# Shaping a nanobody against EthD

Our target is the ethyl tert-butyl ether degradation protein EthD, from Pseudomonadota: MEKIATGATHDDPTVTFYVIYTGGPDARFDRNWYVDHHLPLVMKSWSKYGLESVAALFRSGEQNGTQVICECNFRDMAAVHAAFDSPEAAAVMADVIHFTELMPQRLRVVPI

Our starting binder is this nanobody: QVQLVESGGRLVQTGGSLRLSCAASGDTSSINAIGWFRQAPGKEREFVAAILWIGDWPYYADSVAGRFTISRDNAKNTVALQMNSLKPEDTAIYYCAAILRDDKDNEFDYWGQGTQVTVSS

Co-folded model of the target and the binder:
């Protein structure tokens, strides 16, 4: 698991979103670009809006379905909206083709 | 290197529709994305929508999702913003802007001059 964080900490609960890439095990996904370029771009782009950490999870094995998950932790829901509505969001999306043809999908989770 | 010209802004009534156009010229082969932004008097510029040049992937701000549609004419270097169900809060100067493939910061660095959209009650 690869994690990048702002170093900020809070006692309050954060909001977690997952960015999911679904496809076959042979779909192009450049892990090195994702970890070394894309995730730093995401942190650079959204930390000012309240993104606190990102972590990449790569599927074990050779099965269809979810291949890559990014766990994104935001300060609160307002931070999520500000980041996703930002001009930097378009720039983040423009980088996707450098590592994959899979369309990223966003999933809000509510821990219990 | 890239020039952008907006057109189509005008006065419309609440609930109306309007289509804006952004024509790109110059080194258009280097374009990676075109986006629309808007700025109302006394407010900061805000993102509206963008389209990725490869794959024609649209991306929308939540405030306009479902009401606005961004599209690209693949035979031309133009991007359109179809605006439906317009509200007075959509009143702004609308700018198109571009991200180029070789932009080191991956930012919107090229801007048009803007076109005024006014939505009356």
């Amino acid at each position: 698991m690869e994690k990048i964080a702002t170093g900020a900490t809070h006692d309050d609960p954060t909001v977690t979103f997952y960015v999911i890439y679904t496809g076959g095990p042979d779909a192009r996904f450049d892990r090195n670009w994702y970890v070394d370029h894309h995730l730093p771009l995401v942190m650079k782009s959204w930390s000012k809006y309240g993104l606190e950490s990102v972590a990449a999870l790569f599927r074990s094995g050779e099965q269809n379905g979810t291949q890559v998950i990014c766990e994104c932790n935001f300060r609160d829901m307002a931070a999520v909206h500000a980041a996703f509505d930002s001009p930097e969001a378009a720039a983040v999306m423009a980088d996707v083709i450098h590592f994959t043809e899979l369309m990223p999908q966003r999933l809000r989770v509510v821990p219990i | 290197q890239v020039q952008l010209v907006e057109s189509g802004g005008r006065l419309v009534q609440t609930g109306g529709s309007l289509r804006l156009s952004c024509a790109a010229s110059g080194d258009t082969s280097s374009i990676n994305a075109i986006g629309w932004f808007r700025q109302a008097p006394g407010k900061e510029r805000e993102f509206v929508a963008a389209i990725l040049w490869i794959g024609d992937w649209p991306y929308y701000a939540d405030s306009v999702a479902g009401r606005f549609t961004i599209s690209r004419d693949n035979a031309k270097n133009t991007v359109a913003l179809q605006m439906n169900s317009l509200k007075p809060e959509d009143t702004a100067i609308y700018y198109c802007a571009a991200i180029l493939r070789d932009d080191k910061d991956n930012e919107f660095d090229y801007w048009g001059q803007g076109t005024q959209v006014t939505v009356s009650s």

The site centres on the target's stretch from Phe84 to Met103, much of it helical. Small side chains, Ala90, Ala91 and Ala94, sit there among the bulkier Met93, Val96 and Ile97. The nanobody covers it mainly with CDR2, CDR3 and framework residues, numbered here sequentially along the chain rather than by an antibody scheme. Every structure and binding effect we discuss is a plausible guess from structure prediction, not a measurement.

Each trial modifies the best design so far, the current lead.

## Ile99Val and Phe108Arg

With Ile99Val and Phe108Arg in CDR3, the nanobody is expected to be a much weaker binder. The original side chains rest on the target's Ala91 and Ala90, respectively, while the variant finds no reliable placement. Putting a charge against an alanine methyl group is a plausible cause, but the replacements come together. We keep the starting design.

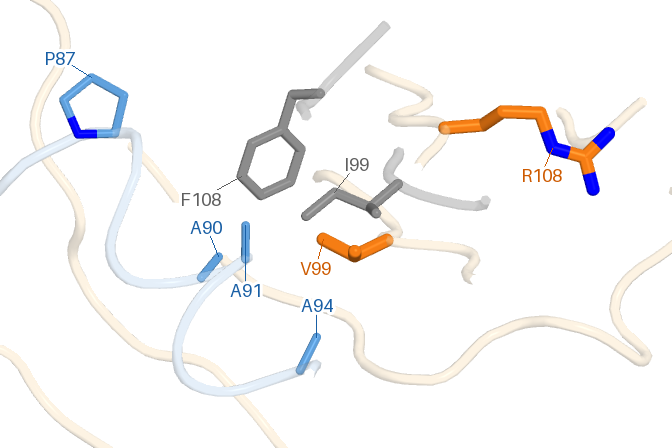
Ile99Val and Phe108Arg beside target Pro87, Ala90, Ala91 and Ala94, with old side chains gray, new ones orange and the target blue. Here and below, any dashes link polar atoms that lie close in one sampled model; the discussion ignores those that don't recur across predictions.

## Leu52Ile

Leu52Ile, in CDR2, is expected to give a weaker binder. Leucine lies against target Met93 and Ala94; with isoleucine, the docking becomes uncertain. Branching closer to the backbone may fit poorly in this version of the loop, so leucine stays.

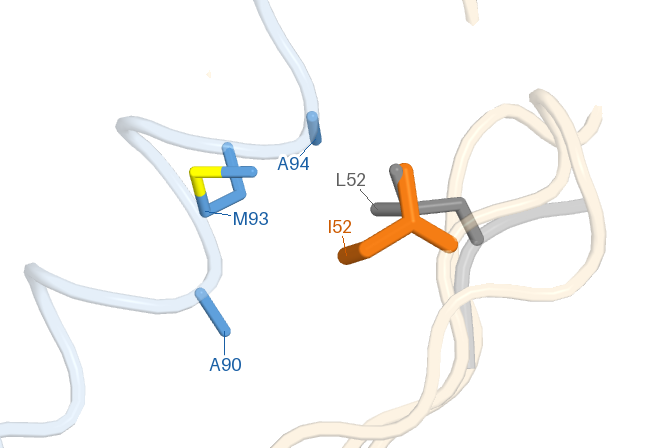
Leu52Ile near target Ala90, Met93 and Ala94.

## Gly55Tyr, Lys104Arg and Phe108Trp

Together, Gly55Tyr, Lys104Arg and Phe108Trp are expected to make a stronger binder. Glycine has no lasting contact, whereas tyrosine reaches target Ile97 and Glu101 and hydrogen-bonds to the Thr100 backbone. Trp108 preserves the contact with target Ala90 and adds a hydrogen bond to the Pro87 backbone, which phenylalanine's ring cannot donate. Neither residue at binder position 104 engages steadily. We cannot divide the credit here, and all three enter the current lead.

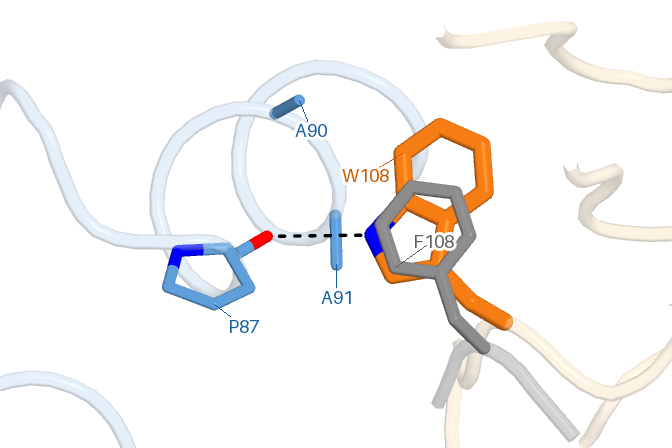
Phe108Trp near target Pro87, Ala90 and Ala91.

## Trp57Ile and Tyr59Arg

We expect a far weaker binder from Trp57Ile and Tyr59Arg. Trp57 spreads across target Val96 and Glu101 through Pro104. Tyr59 touches target Ala89, Ala90 and Met93, and hydrogen-bonds to Arg106 and the Phe84 backbone. The variant has no dependable pose, perhaps because it loses two broad rings and brings a positive charge toward the target's arginine. Both replacements are dropped.

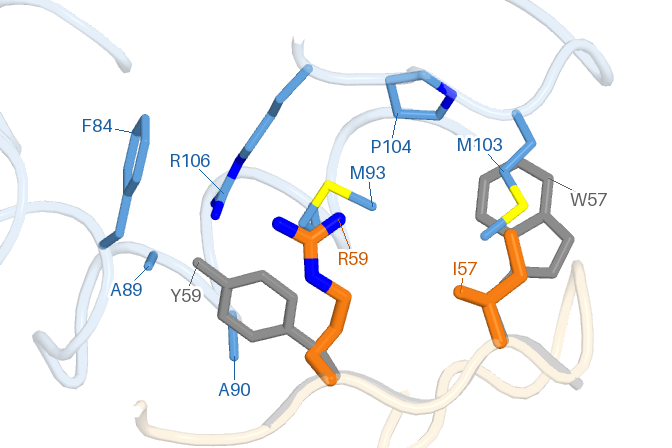
Tyr59Arg and Trp57Ile, overlaid on the earlier pose, with target Phe84, Met93, Met103, Pro104 and Arg106.

## Arg101Ile and Trp108Phe

The variant carrying Arg101Ile and Trp108Phe is expected to be a stronger binder. Arginine grazes target Ile97 and His98, and isoleucine only brushes His98. Phe108 retains target Ala90 but gives up the Pro87 hydrogen bond, while framework Phe47 gains contact with target Asp85. These contacts offer no clear explanation. The pair goes forward.

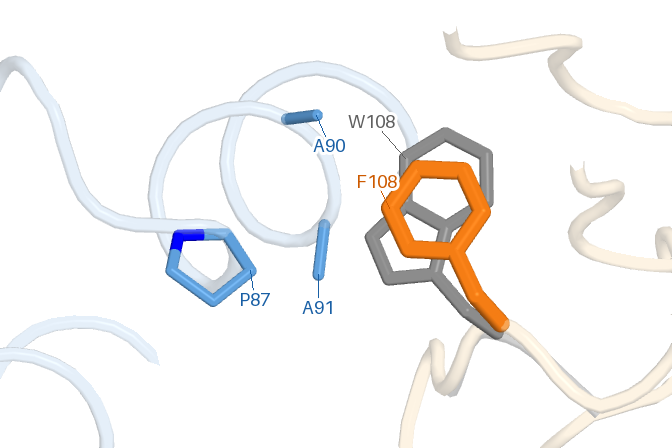
Trp108Phe beside target Pro87, Ala90 and Ala91.

## Leu52Ile and Asn106Ala

Combining Leu52Ile with Asn106Ala yields what is expected to be a stronger binder. Ile52 covers target Met93 and Ala94, as leucine does. Ala106 stays against target Ala91 without asparagine's hydrogen bond to its backbone. Binder residues Trp57 and Ile101 now pack against target Met93 and Ile97, respectively, although Ile54 leaves Ile97.

Remember that Leu52Ile alone is unfavourable in the starting design. Either its effect depends on its surroundings or Asn106Ala outweighs it. Both join the current lead.

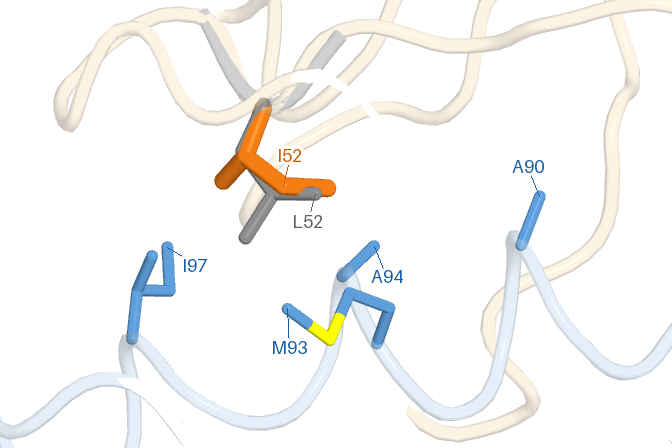
Leu52Ile with target Ala90, Met93, Ala94 and Ile97.

## Asn32Ala and Trp57Phe

A much weaker binder is expected from Asn32Ala with Trp57Phe. Asn32, in CDR1, hydrogen-bonds to the target's Ala94 backbone and touches Ile97, while Trp57 spans the patch from target Met93 to Pro104. The variant cannot be placed with confidence. Losing the amide, shrinking the ring, or both could be responsible, and we keep neither change.

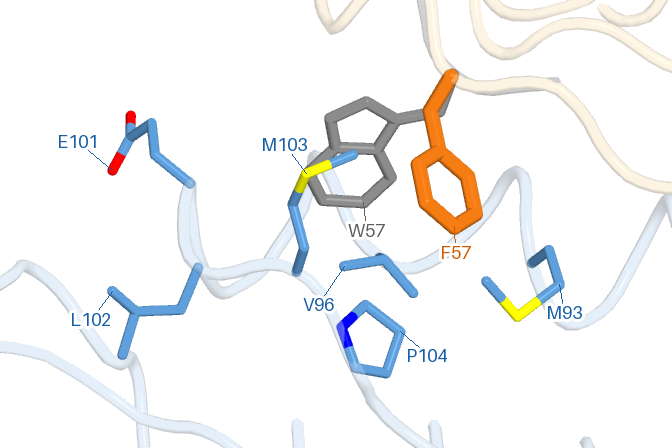
Trp57Phe near target Met93, Val96 and Glu101 through Pro104.

## Pro58Ser

Pro58Ser is expected to leave us with a weaker binder. Neither residue holds a contact with the target, and Ile54 even regains target Ile97. Proline restricts the backbone, so it may help position its neighbours, Trp57 and Tyr59. We retain it.

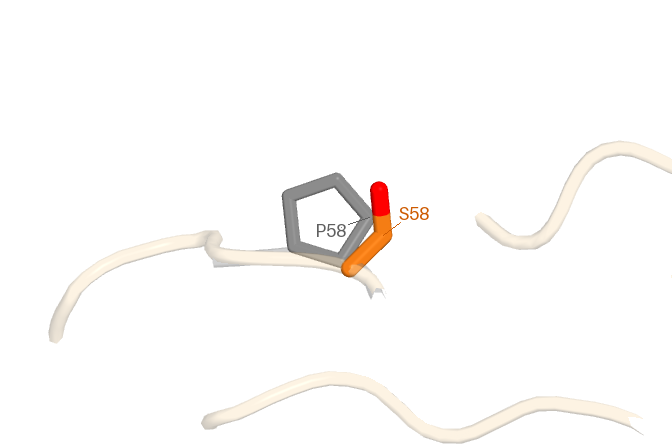
Pro58Ser, with no target residue near enough to draw.

## Tyr55Trp and Arg104Lys

After Tyr55Trp and Arg104Lys, the design is expected to be a far weaker binder. In the current lead, Tyr55 hydrogen-bonds to target Arg28 and the Thr100 backbone. Tryptophan instead lands on target Met93, Val96, Met103 and Pro104, the patch Trp57 normally occupies. Lys104 keeps arginine's contact with target Trp33 but lacks its hydrogen bond to His37. Framework contacts with target Ser86 and Pro87 also disappear, suggesting that the whole nanobody shifts. We discard the pair.

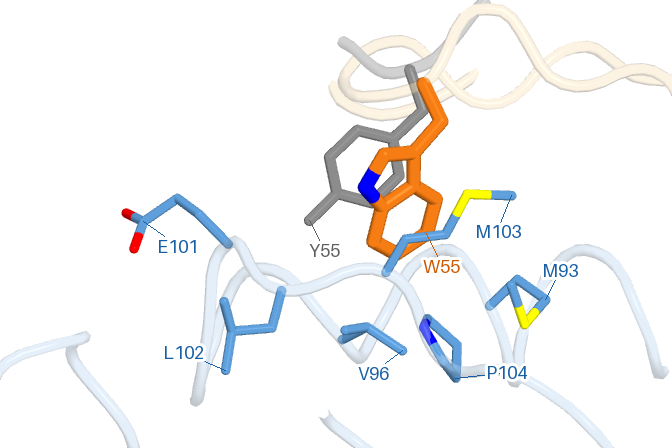
Tyr55Trp, with the old binder overlaid on the new pose, near target Met93, Val96, Met103 and Pro104.

## Tyr55Gly

Reverting with Tyr55Gly alone is expected to produce a weaker binder. Both of tyrosine's hydrogen bonds vanish, along with its packing against target Ile97, Thr100 and Glu101. Ile54 picks up target Ile97, apparently without compensating. This isolates a contribution from Tyr55, which stays.

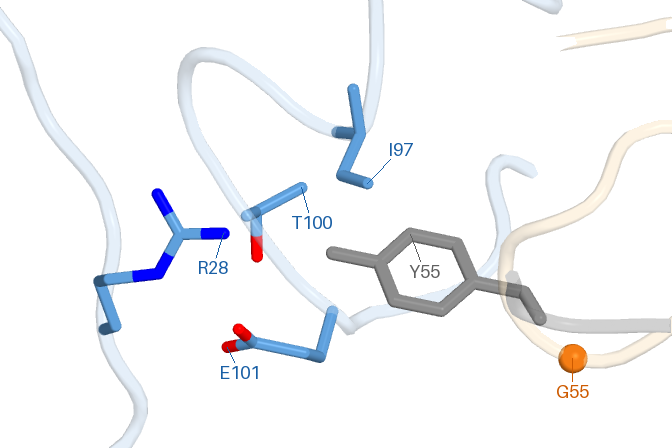
Tyr55Gly beside target Arg28, Ile97, Thr100 and Glu101.

## Ile99Val

On its own, Ile99Val is expected to be about as strong a binder as the current lead. The shorter side chain leaves target Ala91 and just skims Ala94, while the framework trades some contacts for others. This tolerance points toward Phe108Arg as the problem in our first trial, though the background differs. We keep isoleucine.

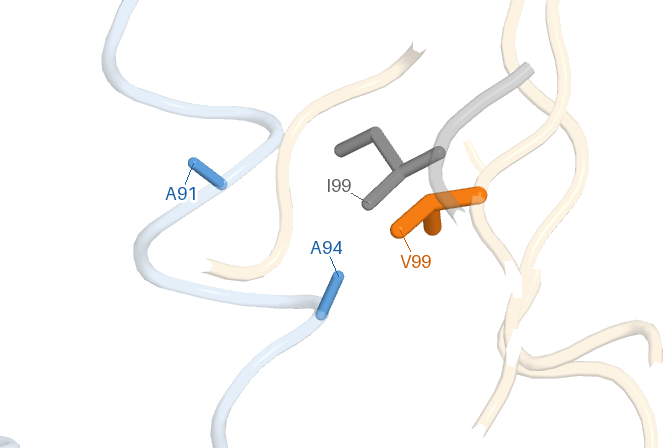
Ile99Val near target Ala91 and Ala94.

## Tyr55Phe, Trp57Arg and Ile99Val

Tyr55Phe, Trp57Arg and Ile99Val together are expected to give a much weaker binder. No convincing pose emerges. Phe55 lacks the hydroxyl for hydrogen bonding near target Arg28 and Thr100, and Arg57 brings charge to the largely nonpolar patch around target Val96 and Met103. Since valine alone is tolerated, suspicion falls on the CDR2 replacements. None is kept.

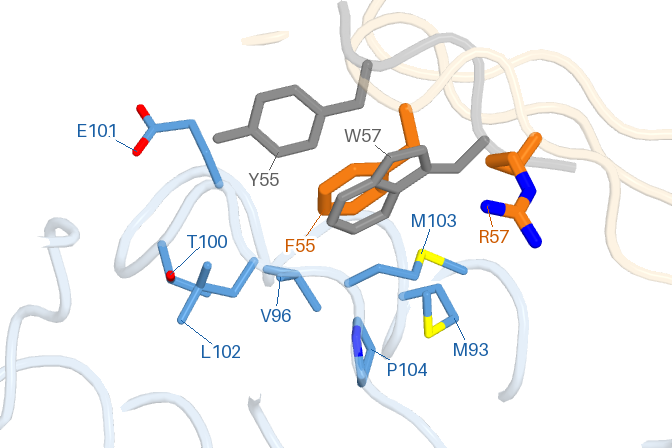
Tyr55Phe and Trp57Arg with target Met93, Val96 and Thr100 through Pro104.

## Tyr55Lys, Tyr59Asn and Phe108Leu

For Tyr55Lys, Tyr59Asn and Phe108Leu, we expect a far weaker binder. The original rings meet the target at Thr100, Arg106 and Ala90, respectively, and without them the docking is unreliable. Lysine near target Arg28 may be repelled, and asparagine may be too short to replace Tyr59, but no single cause is isolated. The current lead stands.

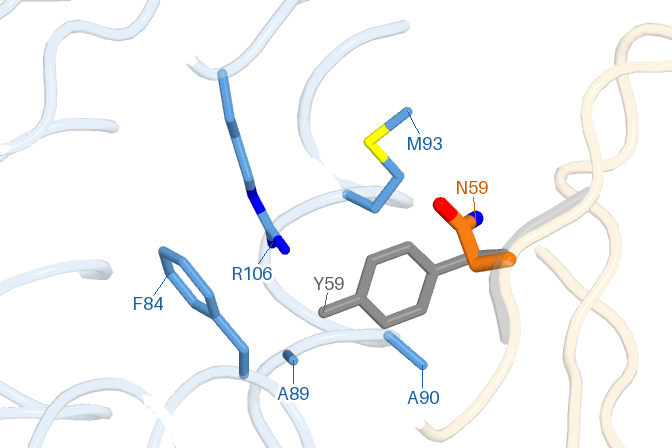
Tyr59Asn, overlaid on the earlier pose, with target Phe84, Ala89, Ala90, Met93 and Arg106.

## Tyr59Trp and Phe108Leu

The design with Tyr59Trp and Phe108Leu is expected to be a weaker binder. Trp59 packs against target Met93 and Arg106 but makes neither of tyrosine's hydrogen bonds. Leu108 loses target Ala90 and hardly reaches Pro87. A ring without the hydroxyl may be insufficient at 59, or leucine too small at 108. We set both aside.

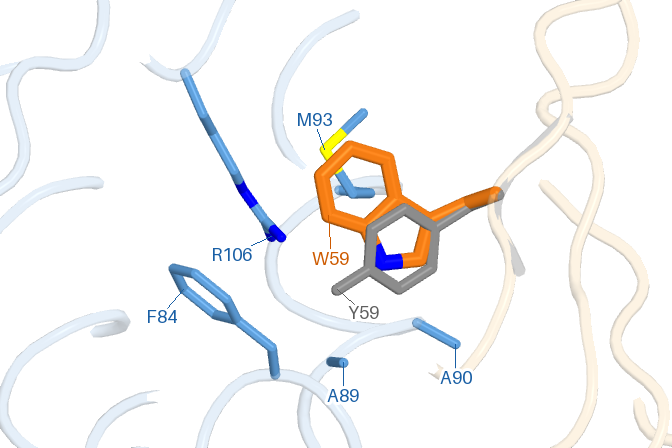
Tyr59Trp near target Phe84, Ala89, Ala90, Met93 and Arg106.

## Phe108Trp

Phe108Trp by itself is expected to make a stronger binder. Tryptophan keeps target Ala90, extends onto Pro87 and restores the hydrogen bond to its backbone; Tyr59 also regains target Ala90. The indole probably suits this spot by offering both a broad face and a donor. That hints that the earlier gain with Trp108Phe comes from its partner, Arg101Ile. Trp108 enters the current lead.

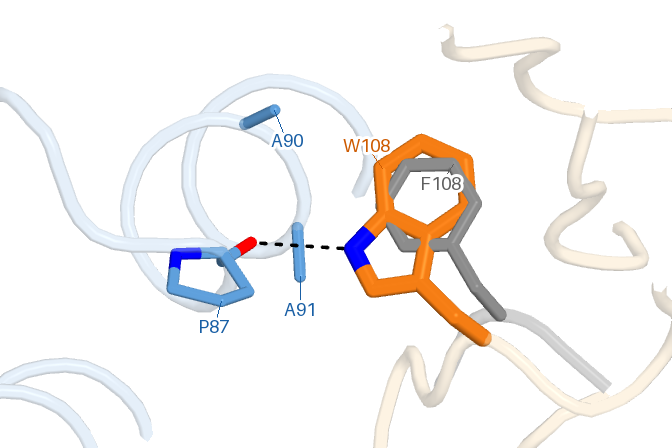
Phe108Trp with target Pro87, Ala90 and Ala91.

## Asp103Asn

With Asp103Asn, we expect neither a stronger nor a weaker binder. This CDR3 position has no persistent target contact either way. Nearby Asp105 loses its salt bridge to target Lys44, and Ala106 gains target Glu88, so that bridge may not be decisive. Aspartate stays.

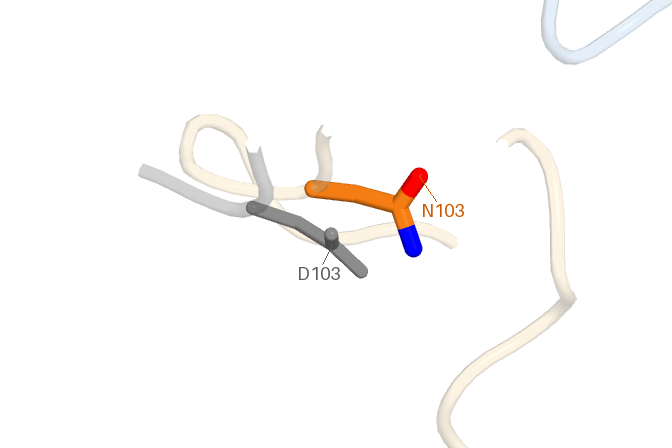
Asp103Asn, with no target residue within drawing range.

## Trp53Leu

The replacement Trp53Leu is expected to deliver a stronger binder. Neither side chain steadily touches the target. Next door, Ile54 regains target Ile97, while Tyr55 loses a contact with target Val96. The Ile54 contact also appears in weaker variants, so it hardly explains the gain; an indirect effect on CDR2's shape is possible. We carry leucine forward.

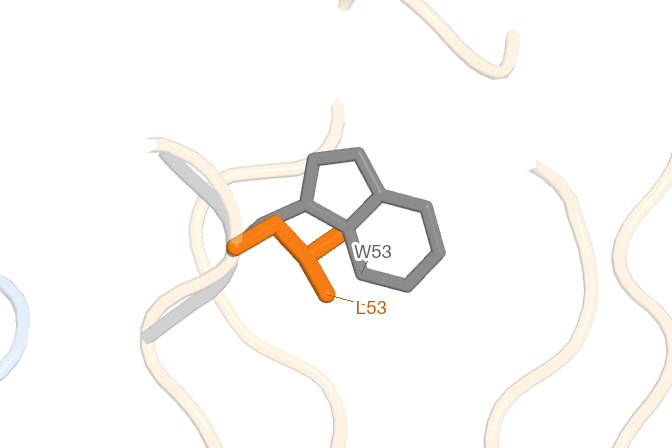
Trp53Leu, with no target residue close enough to show.

## What this target wants

The best design overall is expected to be a much stronger binder than the start. It carries Leu52Ile, Trp53Leu, Gly55Tyr, Arg101Ile, Lys104Arg, Asn106Ala and Phe108Trp, and its interface is predicted with confidence.

Here is its sequence: QVQLVESGGRLVQTGGSLRLSCAASGDTSSINAIGWFRQAPGKEREFVAAIILIYDWPYYADSVAGRFTISRDNAKNTVALQMNSLKPEDTAIYYCAAILIDDRDAEWDYWGQGTQVTVSS

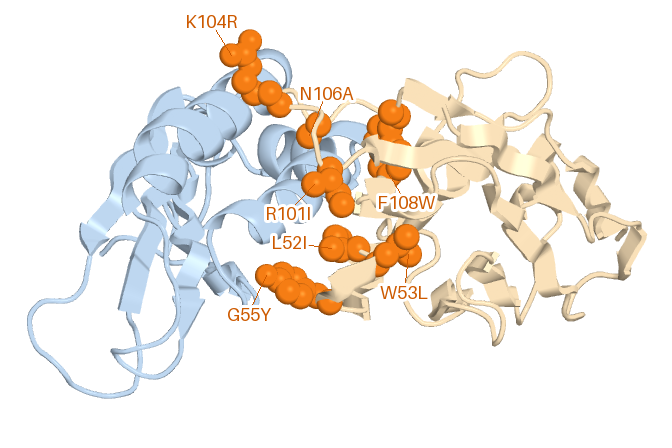
The final complex, with the target pale blue, the binder pale orange and side chains that differ from the start as orange spheres.

The predictions favour aromatic side chains that combine packing with hydrogen bonding. Single replacements support Tyr55, facing target Arg28 and Thr100, and Trp108, at target Pro87. They also favour keeping Trp57 across the Met93 to Pro104 patch and Tyr59 between target Phe84 and Arg106, although those binder positions change only alongside others.

Around these rings, the modelled interface uses aliphatic residues at binder positions 52, 54, 99, 101 and 106 against the target's helical face, with Asn32 bonding to its backbone and framework Phe37 and Phe47 covering its Pro87. Away from direct contact, the predictions prefer Pro58 and Leu53 in the binder. They argue against combinations that shrink the key rings or swap them for positive charges, since every variant placing arginine or lysine at binder position 55, 57, 59 or 108 is expected to be a much weaker binder.